# Designing a minibinder against an Enterobacterales phage protein

The target is a phage protein from Enterobacterales.

Target sequence: MSKDKIGINKSTELFYDLACRSFAASWNMFMEVNGDGDANDYLDDPDFMSPFIIHVINHIQNNFERFTTQEGNSGNIHEVNFEMVAAMLVEYSGVFRK

Starting binder: PSEREKAEEILEKMKLYFKDAKKEVKKKGGENNPEMQKLLKEMSDYIKEVEKIKNSDKVDKLKLAEAASSMYFLKDVLADLIEIAKNA

In silico complex, binder last:
């Protein structure tokens, strides 16, 4: 993922990295349970994707200091640009297209 | 496999991970580590939530995935704490 066109602060960067990992874990688990569902149908459905992304952001937000402190990184939740994270997660979700 | 059968498989994997996590915490004397005990409690709560979802009339696949993945993410945090304790 490229950051060259976006002025992104360190806390937003750390948050986004964790959020991508959480997104991938949640997505893979959902598709495992979903079985024969078509991934693109869910990726193209904002009524599914919006709550999915919100859950990811909420989970990381609730644990942000815990995750960053344990990894030896200092993050400040108050500096995180959540709108930017949400937009970048939408772009990231494209890696799961069939 | 049905959605309920897949939920049961996920629940069993979660329980296995939790059993191993409790064993590792005990080996490292984690009874005296409040953060480890808090993480174990949170992981246990997610297992209970997945069990409730599996037993519901209709398996909510999104809620199941959210609870299970959240527990696995906490597993990573716990593994880091155990490694720090091993090196202290």
């Amino acid at each position: 993922m490229s950051k060259d066109k976006i002025g992104i602060n360190k806390s937003t960067e750390l948050f986004y990295d964790l959020a991508c990992r959480s997104f991938a874990a949640s997505w893979n688990m959902f598709m495992e349970v979903n079985g024969d569902g078509d991934a693109n149908d869910y990726l193209d459905d904002p009524d599914f994707m919006s709550p999915f992304i919100i859950h990811v952001i909420n989970h990381i937000q609730n644990n942000f200091e815990r995750f960053t402190t344990q990894e030896g990184n200092s993050g400040n939740i108050h500096e995180v640009n959540f709108e930017m994270v949400a937009a970048m997660l939408v772009e990231y979700s494209g890696v799961f297209r069939k | 496999p049905s959605e309920r059968e897949k939920a049961e498989e996920i629940l069993e994997k979660m329980k296995l991970y939790f059993k191993d996590a409790k064993k590792e915490v005990k080996k490292k004397g984690g009874e005296n580590n409040p953060e480890m005990q808090k993480l174990l409690k949170e992981m246990s709560d997610y297992i209970k939530e997945v069990e409730k979802i599996k037993n519901s009339d209709k398996v909510d696949k999104l809620k199941l995935a959210e609870a299970a993945s959240s527990m696995y993410f906490l597993k990573d945090v716990l593994a880091d704490l155990i490694e720090i304790a091993k090196n202290a």

All structures here are modelled, and each effect on binding is judged from a computed assessment of the interface, not from measurement.

## Helix 3 and its flanking contacts

Binder Glu42 (helix 2) pairs with target Arg66, while on helix 3 Tyr72 meets target Met29 and Phe73 lies among target Leu18, Arg21, Ser22, His59, Ile60 and Phe67. What follows from Glu42 to Tyr, Tyr72 to Ile and Phe73 to Asn?

The mutant is predicted to bind far worse, with no reliable placement. Losing a salt bridge and aromatic packing together probably costs too much.

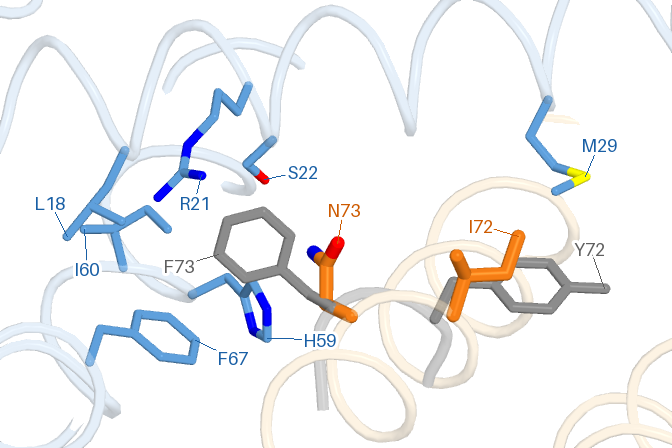
Phe73 to Asn and Tyr72 to Ile (old side chains gray, new orange), with target Met29, His59 and Phe67 in blue. Throughout, dashed lines are the polar contacts of just the one model drawn; some don't hold up in repeat predictions, and the text doesn't count them.

On helix 1, Lys13 pairs with target Glu32 and Tyr17 has no lasting partner; Val77 (helix 3) touches target Arg66 and Phe67. How do Lys13 to Arg, Tyr17 to Glu and Val77 to Ile fare?

Predicted binding is improved, and this becomes the parent sequence for the next mutants. Arg13 keeps the salt bridge, and Ile77 additionally reaches target Asn63. Its extra carbon may fill space, though no replacement is tested alone.

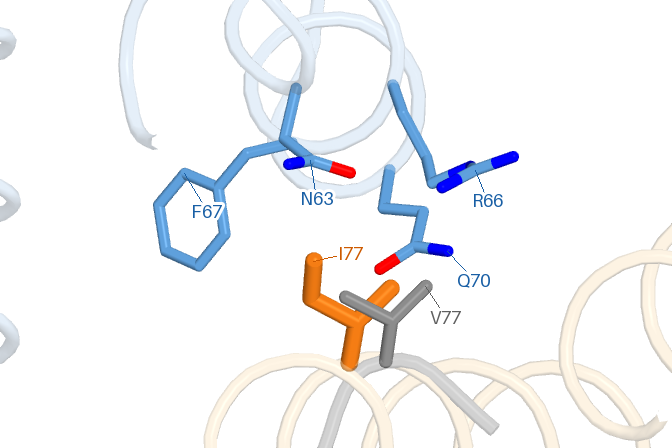
Val77 to Ile, with target Asn63, Arg66 and Phe67.

Phe73 now rests against target His59 and Ile60, while nearby Lys75 makes no consistent contact. What about Phe73 to Leu with Lys75 to Arg?

The pair is expected to reduce affinity sharply. The binder shifts, Leu73 retains only target His59, and Arg75 stays unengaged. Leucine may fit poorly in this particular background.

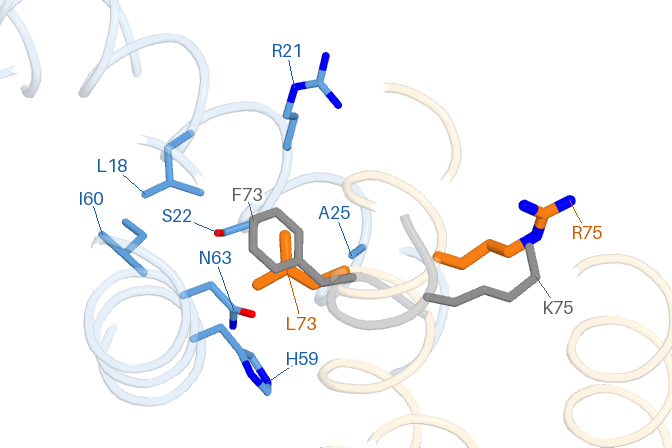
Phe73 to Leu and Lys75 to Arg, with target His59 and Ile60.

Midway along helix 3, Ser69 sits against target Ala25 and hydrogen-bonds to target Ser26; farther along, Ile84 touches target Gln70. What do Ser69 to Gln and Ile84 to Leu do?

Predicted binding is greatly reduced, and the pose is uncertain. Glutamine may be too long for such a close approach.

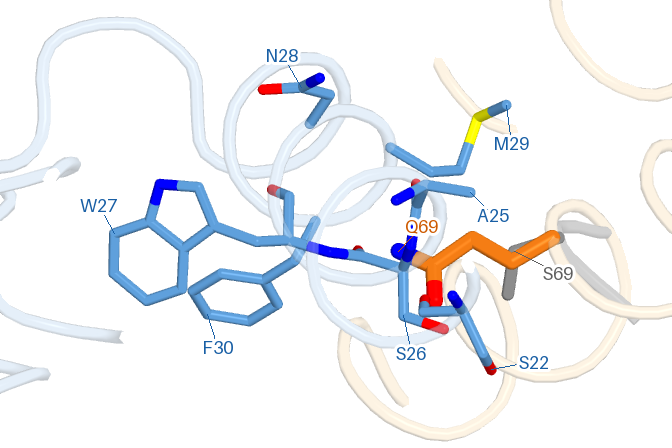
Ser69 to Gln, with target Ala25 and Ser26.

Early in helix 3, Lys61 touches target Phe30 and Val33 and hydrogen-bonds to target Asn34, while Leu62 meets target Phe48 and Phe52. How do Lys61 to Thr and Leu62 to Trp fare alongside Ser69 to Met, opposite target Ser26?

This mutant is far inferior by the score. Thr61 loses target Phe30, Trp62 adds target Pro51, and Met69 loses serine's hydrogen bond. Added bulk may explain why the binder shifts and Ala65 leaves target Met29.

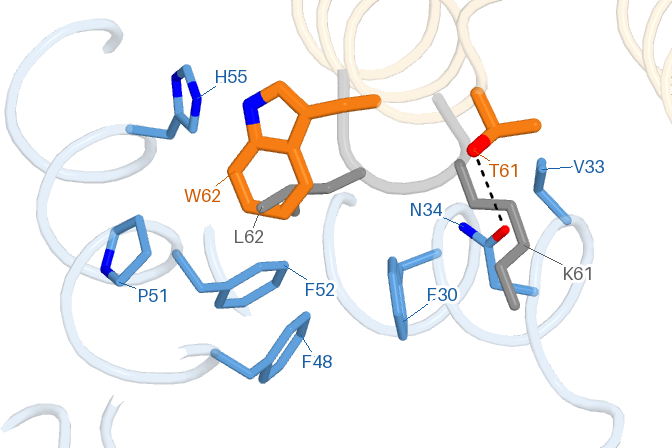
Leu62 to Trp and Lys61 to Thr, with target Phe30, Phe48 and Phe52.

Ser69 faces target Ala25 and Ser26, Phe73 meets target His59 and Ile60, and Leu81, late in helix 3, grazes target Gln70. What comes of Ser69 to Gly, Phe73 to Leu and Leu81 to Tyr?

The mutant is predicted to bind better and becomes the parent sequence. Gly69 only brushes the target, Leu73 meets target Ser22, and Tyr81 lies against target Gln70. New hydrogen bonds join binder Tyr46 to target His59 and the Ala65 backbone to target Ser26. Since Leu73 also appeared in an inferior mutant, context seems to matter: glycine may let the helix settle closer.

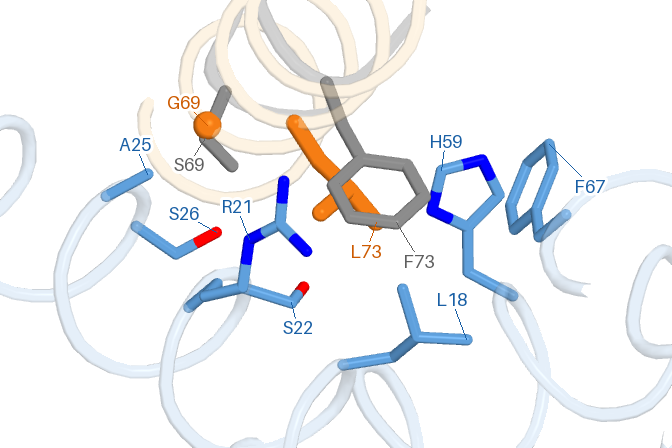
Phe73 to Leu and Ser69 to Gly, with target Ser22, Ala25 and Ser26.

## Around target Val33 and His55

Glu3 and Ala7, on helix 1, only skim target Val33. Do Glu3 to Gln and Ala7 to Lys matter?

Predicted binding is much reduced, with no dependable pose. Such faint contacts do not explain the loss.

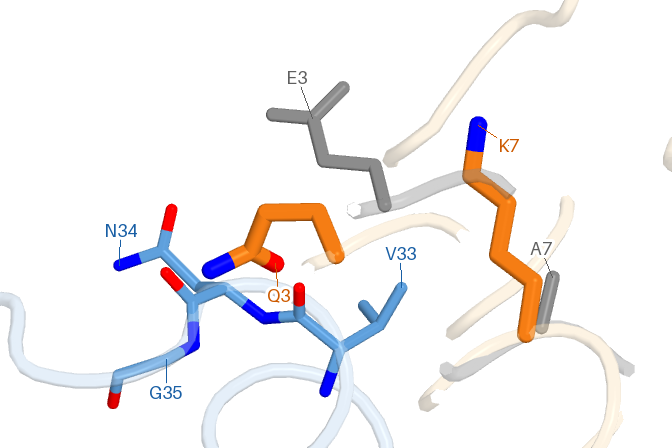
Glu3 to Gln and Ala7 to Lys, with target Val33.

On helix 3, Leu62 contacts target Phe48 and Phe52, and Ser70 hydrogen-bonds to target His55. What happens with Leu62 to Glu and Ser70 to Leu?

The mutant is predicted to bind far worse. It docks differently, with Leu70 against target Ile57, Ile60 and Gln61. A charge facing aromatic rings and a lost hydrogen bond probably disfavor the earlier arrangement.

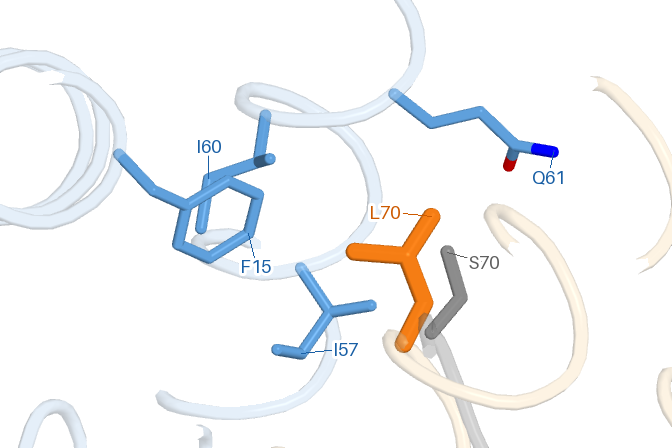
Ser70 to Leu, with target Ile57, Ile60 and Gln61.

Glu66 (helix 3) lies against target His55 with a backbone hydrogen bond, while Tyr81 and Ile84 touch target Gln70. How about Glu66 to Leu, Tyr81 to Thr and Ile84 to Leu?

These replacements are expected to reduce affinity greatly. No trustworthy pose emerges, perhaps because separate stretches of the helix lose their hold together.

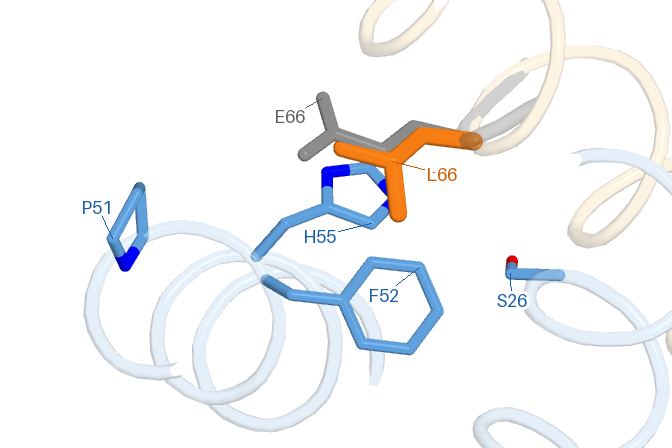
Glu66 to Leu, with target Phe52 and His55.

Ile10 (helix 1) covers target Met29 and Glu32, Lys61 engages target Phe30, Val33 and Asn34, and Leu73 meets target Ser22. What results from Ile10 to Glu, Lys61 to Phe and Leu73 to Tyr?

The result is far inferior by the score, and its placement is unreliable. Glu10 may repel target Glu32, and phenylalanine lacks lysine's hydrogen-bonding group.

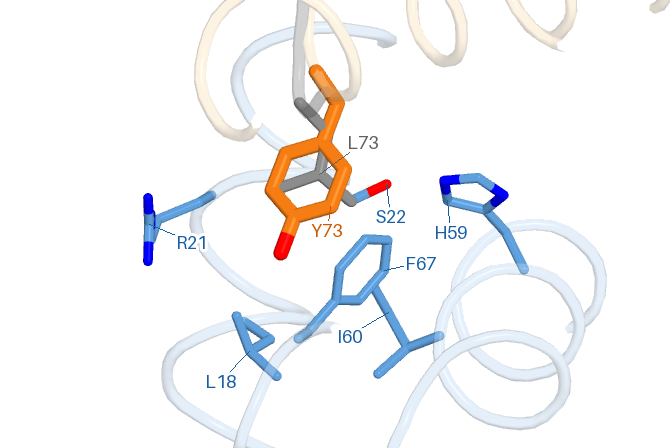
Leu73 to Tyr, with target Ser22, His59 and Phe67.

With Ile10 still against target Met29 and Glu32, and Ile84 against target Gln70, what do Ile10 to Lys and Ile84 to Leu give?

Predicted binding is sharply reduced, leaving no convincing pose. Position 10 may need hydrophobic packing more than either charge, although Leu84 could share the blame.

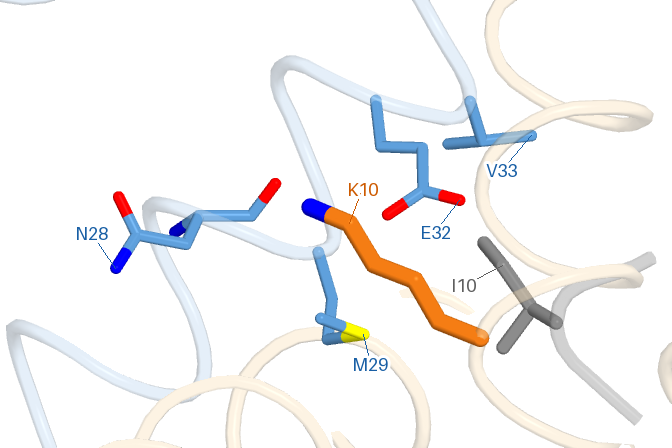
Ile10 to Lys, with target Met29 and Glu32.

## Around target Arg21, Ser26 and His59

Gly69 brushes target Ala25, Ser26 and Met29, and Tyr81 touches target Gln70. Its neighbor Asp80 pairs with target Arg21, near the like charge of target Glu71. How do Gly69 to Ile, Asp80 to Gln and Tyr81 to Ile fare?

The mutant is predicted to bind much worse and cannot be placed reliably. A branched side chain probably crowds position 69, while glutamine forfeits the salt bridge.

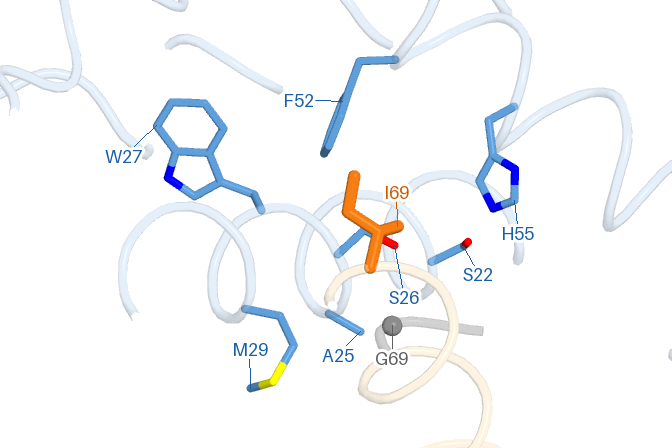
Gly69 to Ile, with target Ala25, Ser26 and Met29.

Along helix 3, Ala65 nestles against target Met29 and Phe30, its backbone hydrogen-bonded to target Ser26. Asp76 grazes target Arg21, the partner of Asp80. What follows from Ala65 to Gly, Asp76 to Ile and Asp80 to Gln?

Together they are expected to reduce affinity steeply. Gly65 and Ile76 make only marginal contact, Gln80 meets target Phe67, and binder Leu74 and Ile77 leave that ring. The missing methyl group and salt bridge may both contribute.

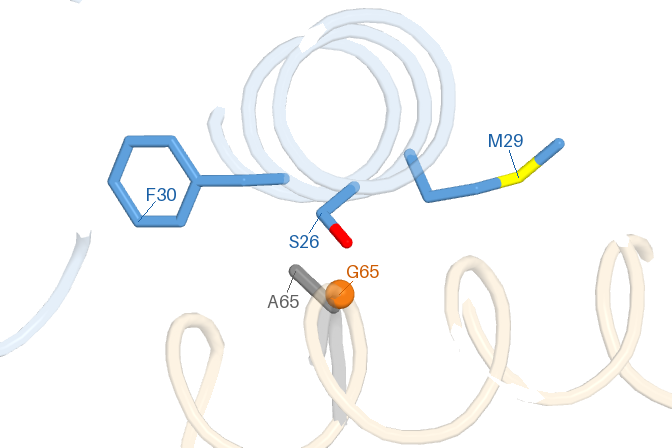
Ala65 to Gly, with target Ser26, Met29 and Phe30.

Tyr46 (helix 2) hydrogen-bonds to target His59, and Glu66 engages target His55. What about Tyr46 to His with Glu66 to Leu?

By the score, this pair is far inferior. Neither new residue holds a steady contact, and binder Lys38, Ala65 and Tyr81 also lose interactions. Contacts with the target histidines may help position the whole binder.

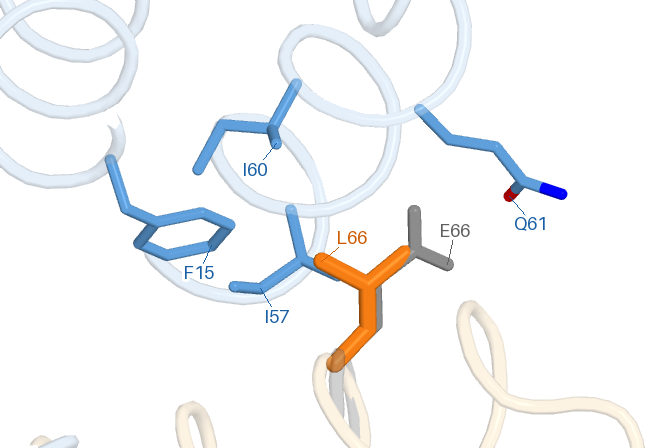
Glu66 to Leu, with target Phe15, Ile57, Ile60 and Gln61.

Leu73 touches target Ser22, while Asp76 skims target Arg21 and Asp80 pairs with it. What do Leu73 to Tyr, Asp76 to Trp and Asp80 to Glu bring?

Predicted binding is greatly reduced. Tyr73 packs broadly and Trp76 meets target Leu18 and Arg21, but Glu80 makes no salt bridge and Ile10 leaves target Met29. The added aromatic contact apparently cannot offset those losses.

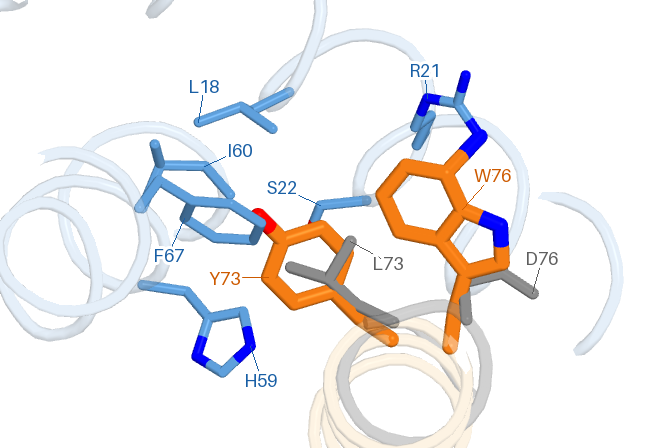
Leu73 to Tyr and Asp76 to Trp, with target Leu18, Arg21 and Phe67.

## The target's phenylalanines

On helix 3, Glu66, Leu74 and Tyr81 touch target His55, Phe67 and Gln70, respectively. How do Glu66 to Lys, Leu74 to Ala and Tyr81 to Leu compare?

The mutant is predicted to bind far worse. Lys66 keeps target His55, but Ala74 and Leu81 disengage, the binder shifts, and Ile10 loses its packing. The smaller side chains may fall short of their partners.

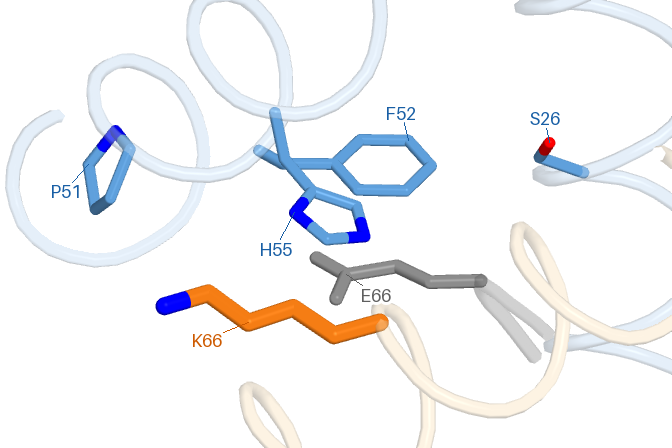
Glu66 to Lys, with target Phe52 and His55.

Lys54 (helix 2) has no stable target partner, and Leu62 meets target Phe48 and Phe52. What happens with Lys54 to Leu and Leu62 to Ile?

The pair is expected to enhance affinity and enters the parent sequence. Leu54 remains unengaged, Ile62 meets target Phe30 and Phe48, and Glu66 gains target Phe52. Isoleucine's branching may suit this aromatic patch, though Leu54 could contribute indirectly.

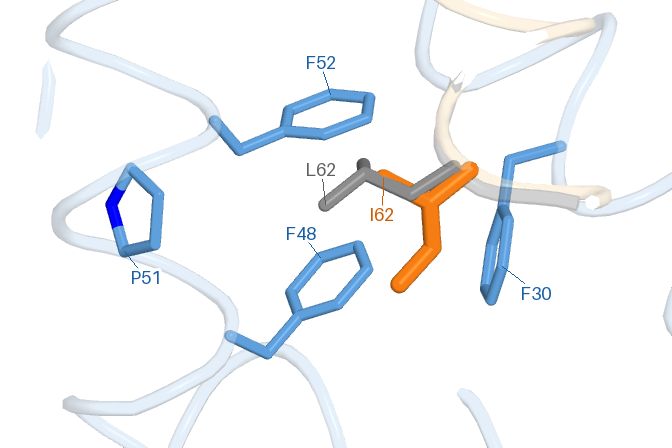
Leu62 to Ile, with target Phe30, Phe48 and Phe52.

Gly69 skims target Ala25, Ser26 and Met29, Leu74 rests on target His59 and Phe67, and Asp76 grazes target Arg21. What comes of Gly69 to Ile, Leu74 to Ala and Asp76 to Ser?

Predicted binding is heavily reduced, with no credible pose. Crowding at 69 and lost packing at 74 are plausible causes.

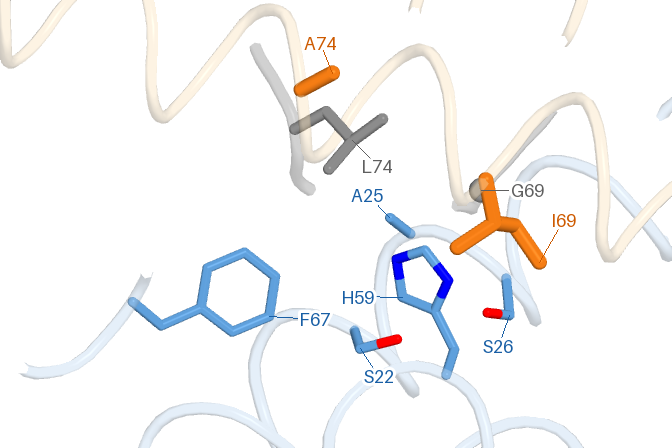
Gly69 to Ile and Leu74 to Ala, with target Ser26, His59 and Phe67.

## The whole interface

The best design carries Arg13, Glu17, Leu54, Ile62, Gly69, Leu73, Ile77 and Tyr81, and is predicted to bind far better than the starting binder.

Final binder: PSEREKAEEILERMKLEFKDAKKEVKKKGGENNPEMQKLLKEMSDYIKEVEKILNSDKVDKIKLAEAAGSMYLLKDILADYIEIAKNA

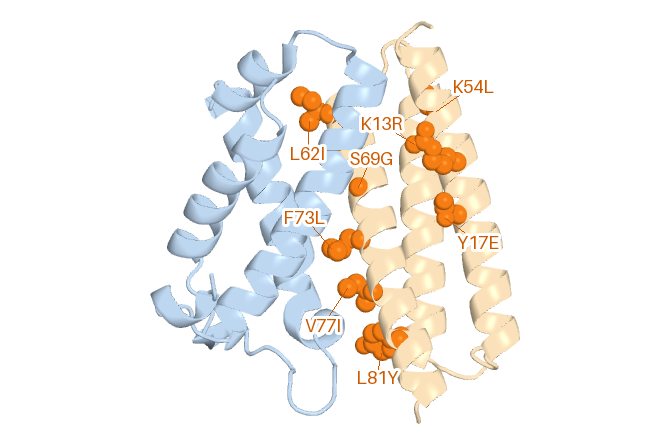
The final complex, with target pale blue, binder pale orange and changed side chains as orange spheres.

The predictions favor an interface carried by binder helix 3: Ile62 against target Phe30 and Phe48, Ala65 against target Met29 and Phe30, a tiny residue at 69, and aliphatic side chains at 73, 74 and 77 around target Phe67. Hydrophobic Ile10 adds packing from helix 1.

They also favor polar partners around this core. Binder Arg13 pairs with target Glu32, and binder Glu35 and Glu42 with target Arg66. Binder Tyr46, Lys61, Ser70 and Tyr81 hydrogen-bond to target His59, Asn34, His55 and the Arg66 backbone, respectively.

The predictions argue against bulk at 69, charge at 10 or 62, tryptophan at 62, tyrosine or asparagine at 73, smaller residues at 65, 74 or 81, and replacing Glu66 or Asp80. Because every mutant combines replacements, each preference remains an inference.